Changing an antibody interface against arsenate reductase

The target, arsenate reductase from Flavobacteriaceae (possibly one domain of it): MIVIYQHPKCKAAKKCVKILETDFKQNQEVTYEGLDVTEEDLKRIIKILDCKPIDLIKLGHTIWKTLLRFIDFSDDELIKVMLHYPLIIKSPIVINGNKAVIGRPPELIKHII

The starting antibody Fv, with its heavy and light variable domains: VH: EVQLQESGPSLVKPSQTLSLTCSVTGDSISRRVWSWIRKFPGNKLEYMGYIGPEDETYYHPSLKSRISITRDTSKNQYYLQLNSVTTEDTATYYCARNSQAYWGQGTSVTVSS VL: DIVLTQSPATLSVTPGDSVSLSCRASQSVPFLLHWYQQKSHESPRLLIKYADTRVSGIPSRFSGSGSGTDFTLSINSVETEDFGMYFCQQLGSPHSTFGGGTKLEIK

The two are predicted to dock like this:
């Protein structure tokens, strides 16, 4: 089962699904989730991605550029930032079992089958 | 350990320019946001402004016409200049690192004829 | 500007009492709020960062809570060295502001 975490109306997520259907003949079910997730979910996503919390953040987002980048956050504090400012989280995040990728560009999903 | 130390005159005459220096050890001023804050008689704290890693500055709106914050990264120092002072600028002046809230010891400045 | 309103302005207590200090923001600062203690002739000392995280070296009797606009600093069993001024600071906008302070004094 493939789970796609996304902001509403994410075009990149649709492109991910199209690539799975046309290029890789994927028949697994696809489930969609919002990125207004719990702390537990966010920690789990980070663990599967095997990344640092900063890697999930849209560094081009206005609130990051004008405010948050000037603050020295620890990894745990960045997780709290993402819980309070979910719009700064990169979308989509695609999970297939124990593998995950940030689907930007959408072609990166080929690394998780 | 990060340490900040203010230096400058303790007495300034009205209409003159107040100039203060903050000397920083244990961290590079090129990487963070460095602030000036003052405490008036009566225990009111005012955030005066900051200088950031790309020389971007922010100034409190009430001070914008007469404040300047600058830095010299080769000396690891940053500076406050406050023009046209009045007796209402009498305060203890602190330099501080914004993100971790390291503060200098403070320097008392009296504006008096 | 985001206005921080601290209450009460003065809190008179006996050592051993437990107290709560309030800081209310005029706009949401979600969790970007610091608590400081300042004793006479000293610089401010950071107690609690980001609403609820006690800074290393701060006694466990200090704790912070709240989010959005309403924040509380709690001191469980006040000690004689705790008397002084307490300030909140918000970092939830580009121009930071401070509350007016609460004076914690011996009854």
């Amino acid at each position: 089962m493939i789970v796609i975490y996304q902001h509403p109306k994410c075009k990149a997520a649709k492109k991910c699904v199209k690539i799975l259907e046309t290029d890789f003949k994927q028949n697994q079910e696809v489930t969609y989730e919002g990125l207004d997730v719990t702390e537990e979910d966010l920690k789990r996503i980070i663990k599967i991605l095997d990344c640092k919390p900063i890697d999930l953040i849209k560094l081009g987002h206005t609130i990051w550029k004008t405010l948050l980048r000037f603050i020295d956050f620890s990894d745990d504090e960045l997780i709290k930032v993402m819980l309070h400012y979910p719009l700064i989280i990169k979308s989509p995040i695609v999970i297939n079992g124990n593998k995950a990728v940030i689907g930007r560009p959408p072609e990166l999903i080929k690394h998780i089958i | 350990e990060v340490q900040l130390q203010e230096s400058g005159p303790s007495l300034v005459k009205p209409s003159q320019t107040l100039s203060l220096t903050c000397s920083v050890t244990g961290d590079s001023i090129s990487r963070r946001v460095w602030s000036w804050i003052r405490k008036f008689p009566g225990n009111k704290l005012e955030y005066m402004g900051y200088i950031g890693p790309e020389d971007e500055t922010y100034y409190h709106p009430s001070l914008k016409s007469r404040i300047s914050i600058t830095r010299d990264t080769s000396k690891n120092q940053y500076y406050l200049q406050l023009n046209s002072v009045t007796t209402e600028d009498t305060a203890t002046y602190y330099c501080a690192r914004n993100s971790q809230a390291y503060w200098g010891q403070g320097t008392s400045v009296t504006v008096s004829s | 500007d985001i206005v921080l309103t601290q209450s009460p302005a003065t809190l008179s207590v006996t050592p051993g009492d437990s107290v709560s200090l309030s800081c209310r923001a005029s706009q949401s600062v979600p969790f970007l709020l610091h608590w400081y203690q300042q004793k006479s002739h000293e610089s401010p000392r950071l107690l609690i960062k980001y609403a609820d995280t006690r800074v290393s070296g701060i006694p466990s009797r200090f704790s912070g809570s709240g989010s959005g606009t309403d924040f509380t600093l709690s001191i469980n069993s006040v000690e004689t060295e705790d008397f002084g001024m307490y300030f909140c600071q918000q970092l939830g906008s580009p121009h930071s502001t401070f509350g007016g302070g609460t004076k914690l004094e011996i009854k």

The site lay on the target's helical residues Thr66 to Phe70, Glu77, Lys80, Val81 and His84, and its loop residues Ile71, Asp72, Phe73 and Tyr85. All structures and outcomes here were predicted by a model, and although plausible, none was verified by experiment. Residues are numbered sequentially along each chain, not by an antibody scheme. Each round was built on and compared with the template, meaning the best design so far.

Round 1 swapped light proline 30 to threonine and light proline 94 to histidine. Pro30 had rested against target His84 and Tyr85, while Pro94 had only grazed target Thr66 and Leu67. Predicted binding was essentially unchanged, and the starting design remained the template. Thr30 kept the packing and added a hydrogen bond to Tyr85, and His94 stayed peripheral. An exposed hydrogen bond may gain little, since it replaces bonds to water.

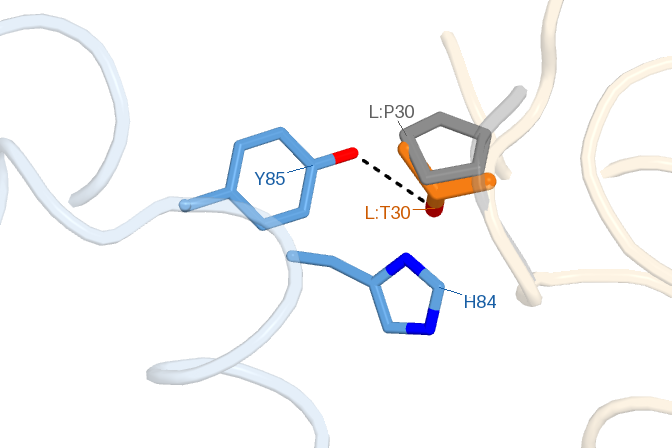
Light proline 30 to threonine beside target His84 and Tyr85, with the old side chain gray, the new one orange and target residues blue. Each close-up shows one of several predicted models, with close polar atoms joined by dashes; the description keeps to bonds found in a majority of the models.

Round 2 changed light phenylalanine 31 to isoleucine and light aspartate 52 to glutamine. Phe31 had lain against target Lys80, Val81 and His84, and Asp52 had formed a salt bridge with that lysine. Predicted affinity was much lower. Ile31 reached the same residues, but neutral Gln52 made no lasting contact. The lost charge pair, the lost aromatic face or both could have been responsible.

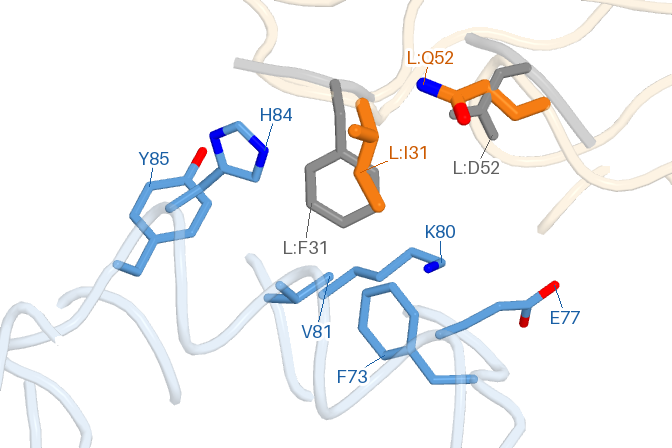
Light phenylalanine 31 to isoleucine and aspartate 52 to glutamine, with target Lys80, Val81 and His84.

In round 3, heavy arginine 32 to tryptophan was paired with light leucine 91 to arginine. Arg32 had made a salt bridge with target Asp72, and Leu91 had brushed target Leu67 and Ile71. The variant scored far below the template and could not be placed reliably on the target. A bulky ring may have fitted poorly near Asp72, or a charge may have been costly beside the two hydrophobic residues.

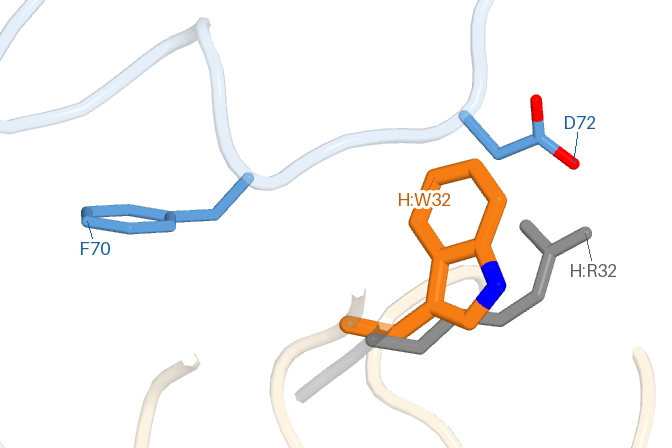
Heavy arginine 32 to tryptophan near target Phe70 and Asp72.

Round 4 swapped heavy glutamate 56 to threonine and light serine 93 to glycine. Glu56 had paired with target Arg69 and leaned on target Phe70, while Ser93 had just reached target Leu67. The combination was computed to be strongly unfavorable, with no dependable binding geometry. Short, neutral threonine could not replace a salt bridge, and glycine may also have loosened the third light-chain loop.

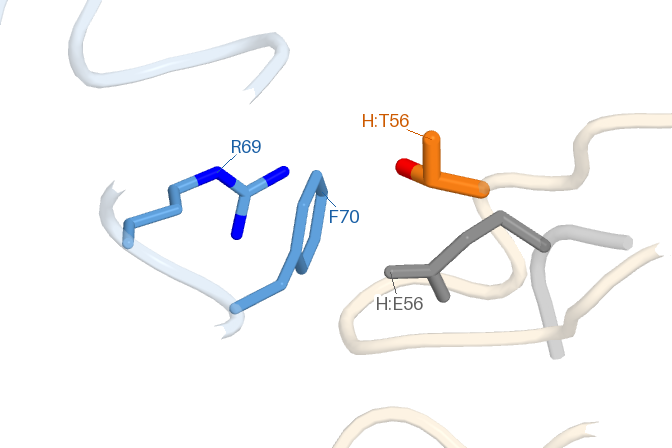
Heavy glutamate 56 to threonine near target Arg69 and Phe70.

Round 5 changed light lysine 49 to arginine and light serine 93 to leucine. Lys49, a framework residue, had formed a salt bridge with target Glu77, and Ser93 had sat at the edge of target Leu67. Predicted binding was sharply reduced, and the complex was left uncertain. Arginine preserved the charge, so its broader tip or the leucine at position 93 was a likelier cause.

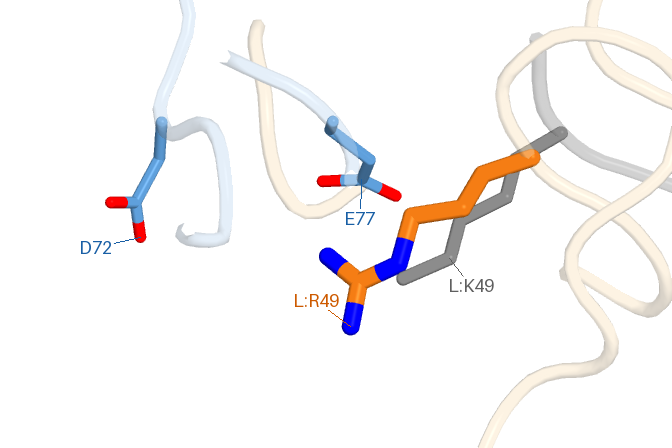
Light lysine 49 to arginine near target Asp72 and Glu77.

Round 6 combined heavy arginine 32 to glycine with light proline 30 to glutamine. The old residues had supplied the salt bridge to target Asp72 and packing against target His84 and Tyr85, respectively. This design scored above the template and replaced it. Gly32 had no persistent contact, and Gln30 packed only against Tyr85. Elsewhere, heavy Tyr50 came to rest on target Phe70, and light Tyr50 gained a backbone hydrogen bond with target Lys80. The antibody may have settled into a better fit, though neither swap could be credited alone.

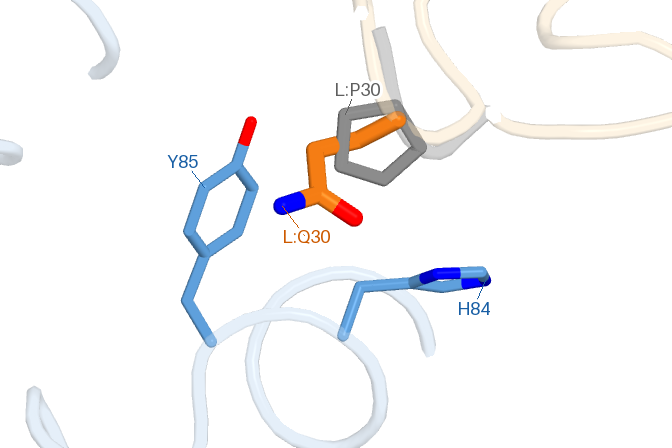
Light proline 30 to glutamine beside target His84 and Tyr85.

Round 7 swapped light leucine 32 to valine and light aspartate 52 to glutamate. Leu32 had touched target Phe73, and Asp52 had paired with target Lys80. Predicted affinity was far lower, and no trustworthy arrangement emerged. Both swaps kept the chemistry but altered the reach, suggesting that side-chain length mattered at one or both positions.

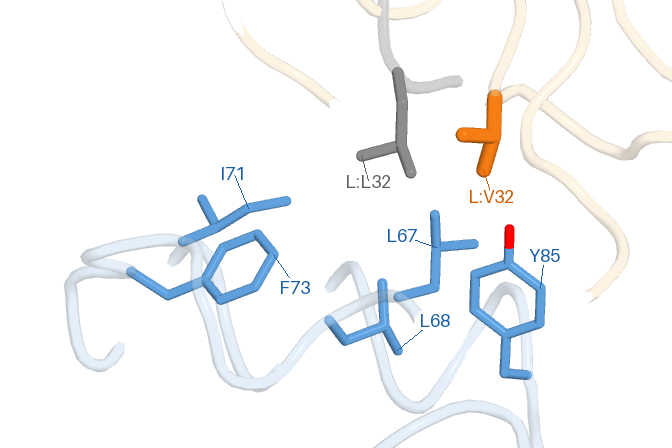
Light leucine 32 to valine among target Leu67, Leu68, Ile71, Phe73 and Tyr85.

In round 8, the swaps were light phenylalanine 31 to methionine and light glycine 92 to aspartate. Phe31 had covered target Lys80, Val81 and His84, while Gly92 had scarcely met target Leu67. The pair scored well below the template, by a large margin. Met31 kept the same neighbors and Asp92 hydrogen-bonded to target Tyr85, but light Tyr50 lost its bond with Lys80. Flexible methionine may have filled the ring's place poorly, or aspartate may have strained a loop suited to glycine.

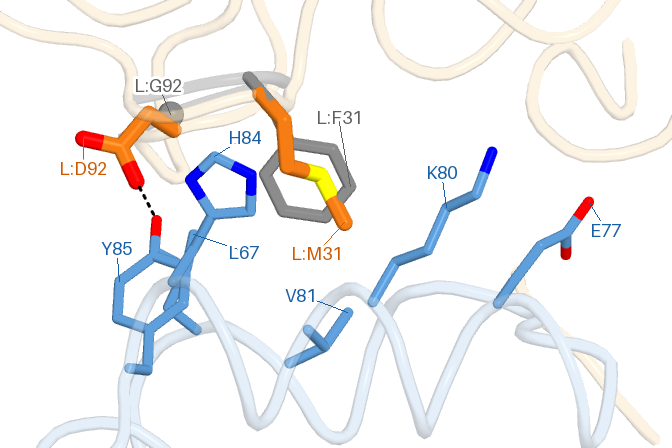
Light phenylalanine 31 to methionine and glycine 92 to aspartate, with target Leu67, Lys80, Val81, His84 and Tyr85.

Round 9 changed heavy tyrosine 50 to leucine and light glutamine 30 to isoleucine. These residues had packed against target Phe70 and Tyr85, respectively. Predicted binding was reduced. Both replacements kept their partners, while the bond between light Tyr50 and target Lys80 disappeared. The contacts did not clearly explain the decline, though leucine may have matched Phe70 less well than another ring did.

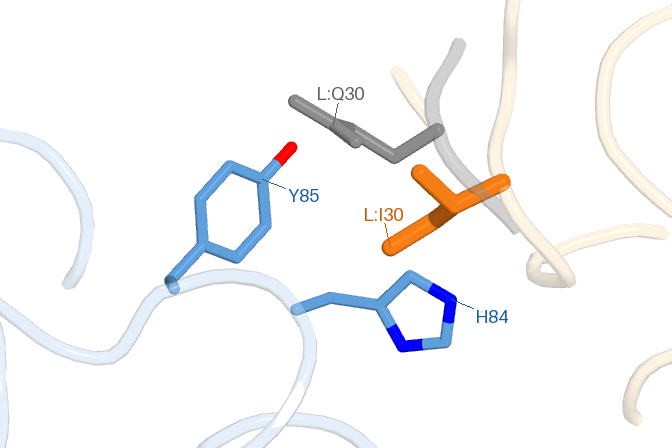
Light glutamine 30 to isoleucine beside target His84 and Tyr85.

Round 10 swapped light glutamine 30 to arginine and light phenylalanine 31 to asparagine. Gln30 had adjoined target Tyr85, and Phe31 had spanned target Lys80, Val81 and His84. The result was computed to be highly unfavorable, with no well-defined complex. Small, polar asparagine probably covered that helical surface poorly, although the arginine's share was unknown.

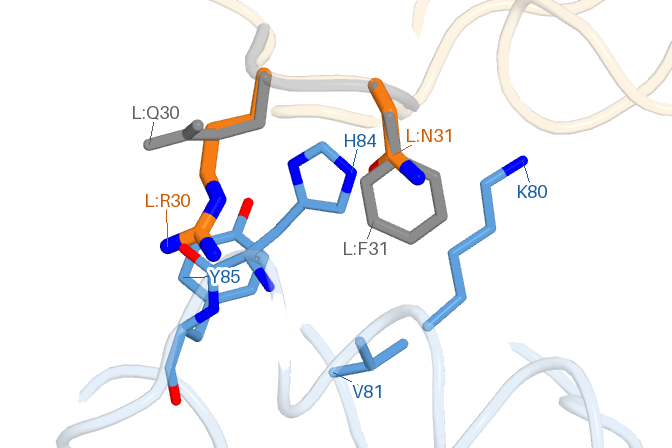
Light phenylalanine 31 to asparagine and glutamine 30 to arginine, overlaid on the earlier design's pose, with target Lys80, Val81, His84 and Tyr85.

Round 11 made a single swap, light serine 93 to isoleucine, where serine had been in marginal contact with target Leu67. Predicted affinity was much lower. Ile93 packed against target Thr66 and Leu67, but light Leu32 lost target Phe73 and light Tyr50 lost target Ile71. A new contact at the rim seemed to have displaced more valuable central ones. Glycine and leucine here had also appeared in poor variants, so serine's small, polar side chain may have suited the loop particularly well.

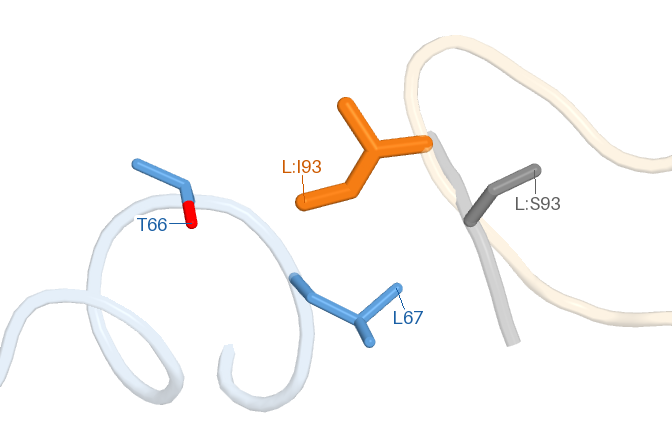
Light serine 93 to isoleucine beside target Thr66 and Leu67.

Round 12 changed only light glycine 92 to arginine, at a position that had skimmed target Leu67. The design scored far below the template, and its placement was unreliable. Together with the earlier aspartate, this suggested a need for glycine's small size or backbone freedom rather than for either charge.

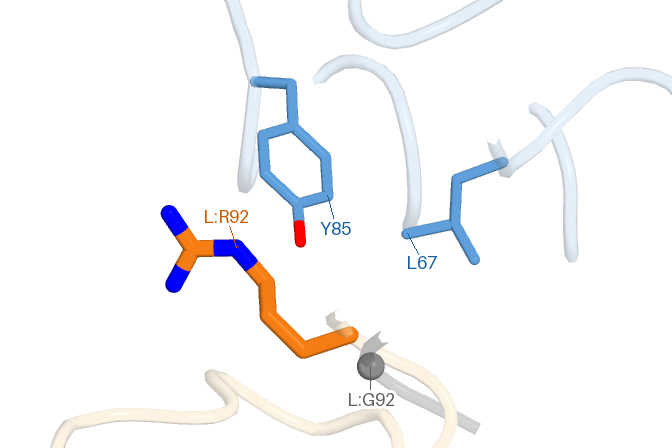
Light glycine 92 to arginine near target Leu67 and Tyr85.

Round 13 swapped light tyrosine 50 to phenylalanine. Tyr50 had lain against target Ile71, Phe73 and Glu77, with a backbone hydrogen bond to target Lys80. Predicted binding was improved, and this design became the template. Phe50 retained the packing without the hydrogen bond, which was evidently dispensable. Removing the hydroxyl probably made the ring easier to bury beside Ile71 and Phe73.

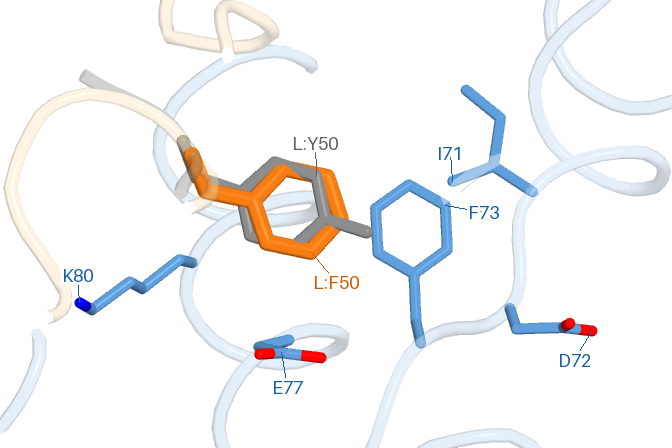
Light tyrosine 50 to phenylalanine among target Ile71, Phe73, Glu77 and Lys80.

Round 14 paired light leucine 32 to asparagine with light proline 94 to lysine. In this template Leu32 had contacted target Phe73 and Tyr85, and Pro94 had bordered target Thr66 and Leu67. Predicted affinity was far lower, and the model found no convincing complex. Asparagine was probably a poor partner for the aromatic rings, though lysine may also have disturbed its loop.

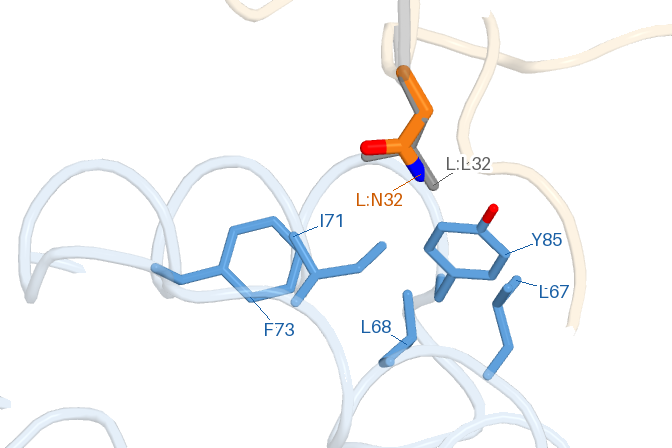
Light leucine 32 to asparagine, overlaid on the earlier design's pose, with target Ile71, Phe73 and Tyr85.

Round 15 changed light phenylalanine 31 to tyrosine and light leucine 32 to glutamine. Phe31 had rested on target Lys80, Val81 and His84, and Leu32 on target Phe73 and Tyr85. These swaps were computed to be very unfavorable, leaving the binding geometry in doubt. Each brought a polar group to a largely nonpolar contact, where it may have shed water without finding a partner.

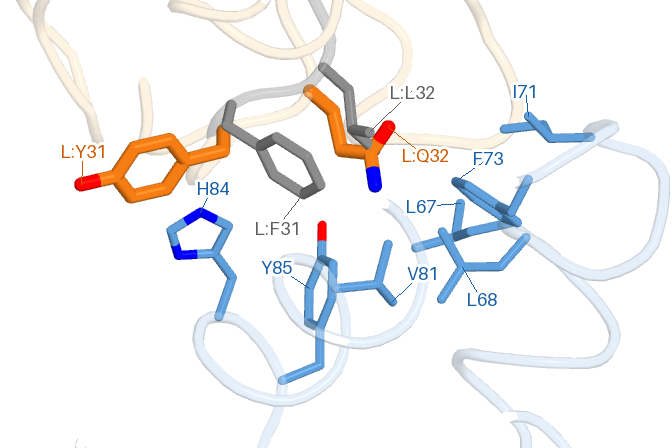
Light phenylalanine 31 to tyrosine and leucine 32 to glutamine, with target Phe73, Val81, His84 and Tyr85.

In round 16, heavy serine 99 to proline accompanied light phenylalanine 31 to tryptophan. Ser99 had grazed target Ile71 and Asp72, while Phe31 had sat on target Lys80, Val81 and His84. Predicted binding was greatly reduced, and no reliable placement was found. Tryptophan may have been too large, or proline may have reshaped the third heavy-chain loop.

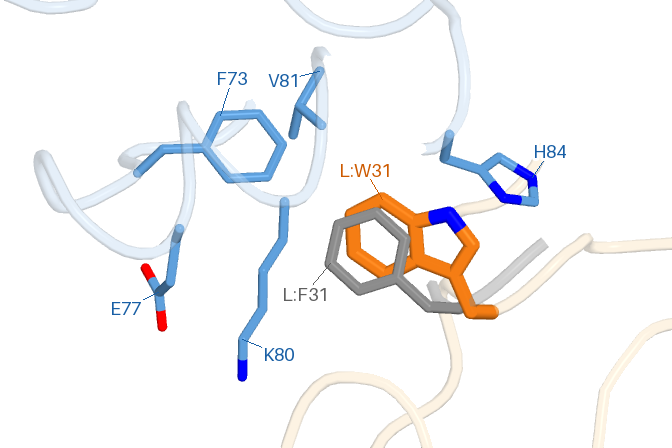
Light phenylalanine 31 to tryptophan near target Lys80, Val81 and His84.

Round 17 swapped heavy valine 33 to threonine and light glutamine 30 to lysine. Val33 had packed against target Phe70, and Gln30 against target Tyr85. The design scored above the template, and both swaps were kept. Thr33 preserved the packing and hydrogen-bonded to the Phe70 backbone. Lys30 lay along target His84 and Tyr85 and hydrogen-bonded to the His84 backbone, while heavy Pro53 gained contact with Phe70. Adding backbone bonds without sacrificing packing probably helped, though the two contributions were not separated.

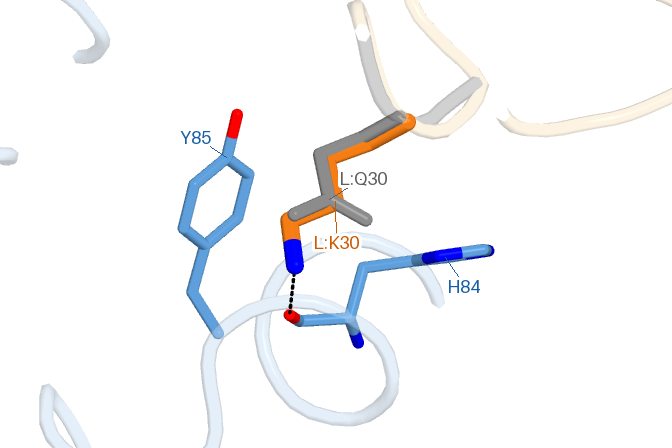
Light glutamine 30 to lysine beside target His84 and Tyr85.

The round 17 design was the best overall, scoring far above the start with a confidently predicted interface. It carried heavy arginine 32 to glycine, heavy valine 33 to threonine, light proline 30 to lysine and light tyrosine 50 to phenylalanine.

Its sequence: VH: EVQLQESGPSLVKPSQTLSLTCSVTGDSISRGTWSWIRKFPGNKLEYMGYIGPEDETYYHPSLKSRISITRDTSKNQYYLQLNSVTTEDTATYYCARNSQAYWGQGTSVTVSS VL: DIVLTQSPATLSVTPGDSVSLSCRASQSVKFLLHWYQQKSHESPRLLIKFADTRVSGIPSRFSGSGSGTDFTLSINSVETEDFGMYFCQQLGSPHSTFGGGTKLEIK

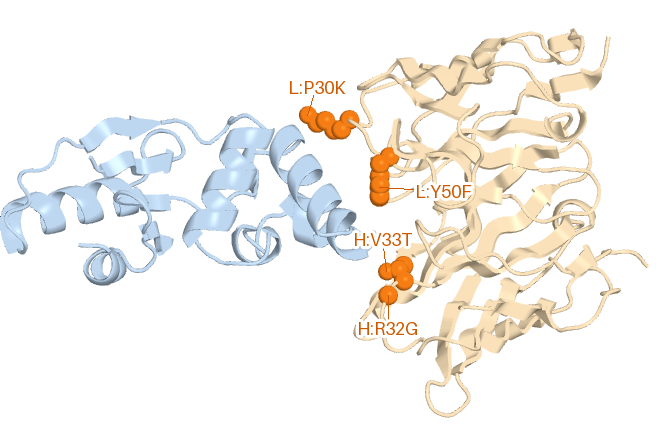
The final complex, with the target pale blue, the binder pale orange and side chains that differ from the start as orange spheres.

Against this target, the predictions favored close nonpolar packing flanked by matched charges. Light Phe50, Leu32 and Leu91, with heavy Ser99, covered target Ile71 and Phe73. Light Phe31 covered target Lys80, Val81 and His84, and heavy Thr33, Tyr50, Pro53 and Glu56 surrounded target Phe70. Salt bridges joined heavy Glu56 to target Arg69, heavy Arg97 to target Asp72, light Lys49 to target Glu77 and light Asp52 to target Lys80. Heavy Gln100 also hydrogen-bonded to Asp72, and heavy position 32 needed no side chain. Heavy position 33 and light position 30 suited residues that could both pack and bond to the target backbone.

The predictions disfavored replacing light Gly92 or Ser93, and a hydroxyl on the ring at light position 50. Every variant that altered light Phe31, Leu32, Lys49 or Asp52, or heavy Glu56, also scored far lower, although each carried a second swap. The favored binder kept those side chains and avoided extra bulk near target Thr66 and Leu67.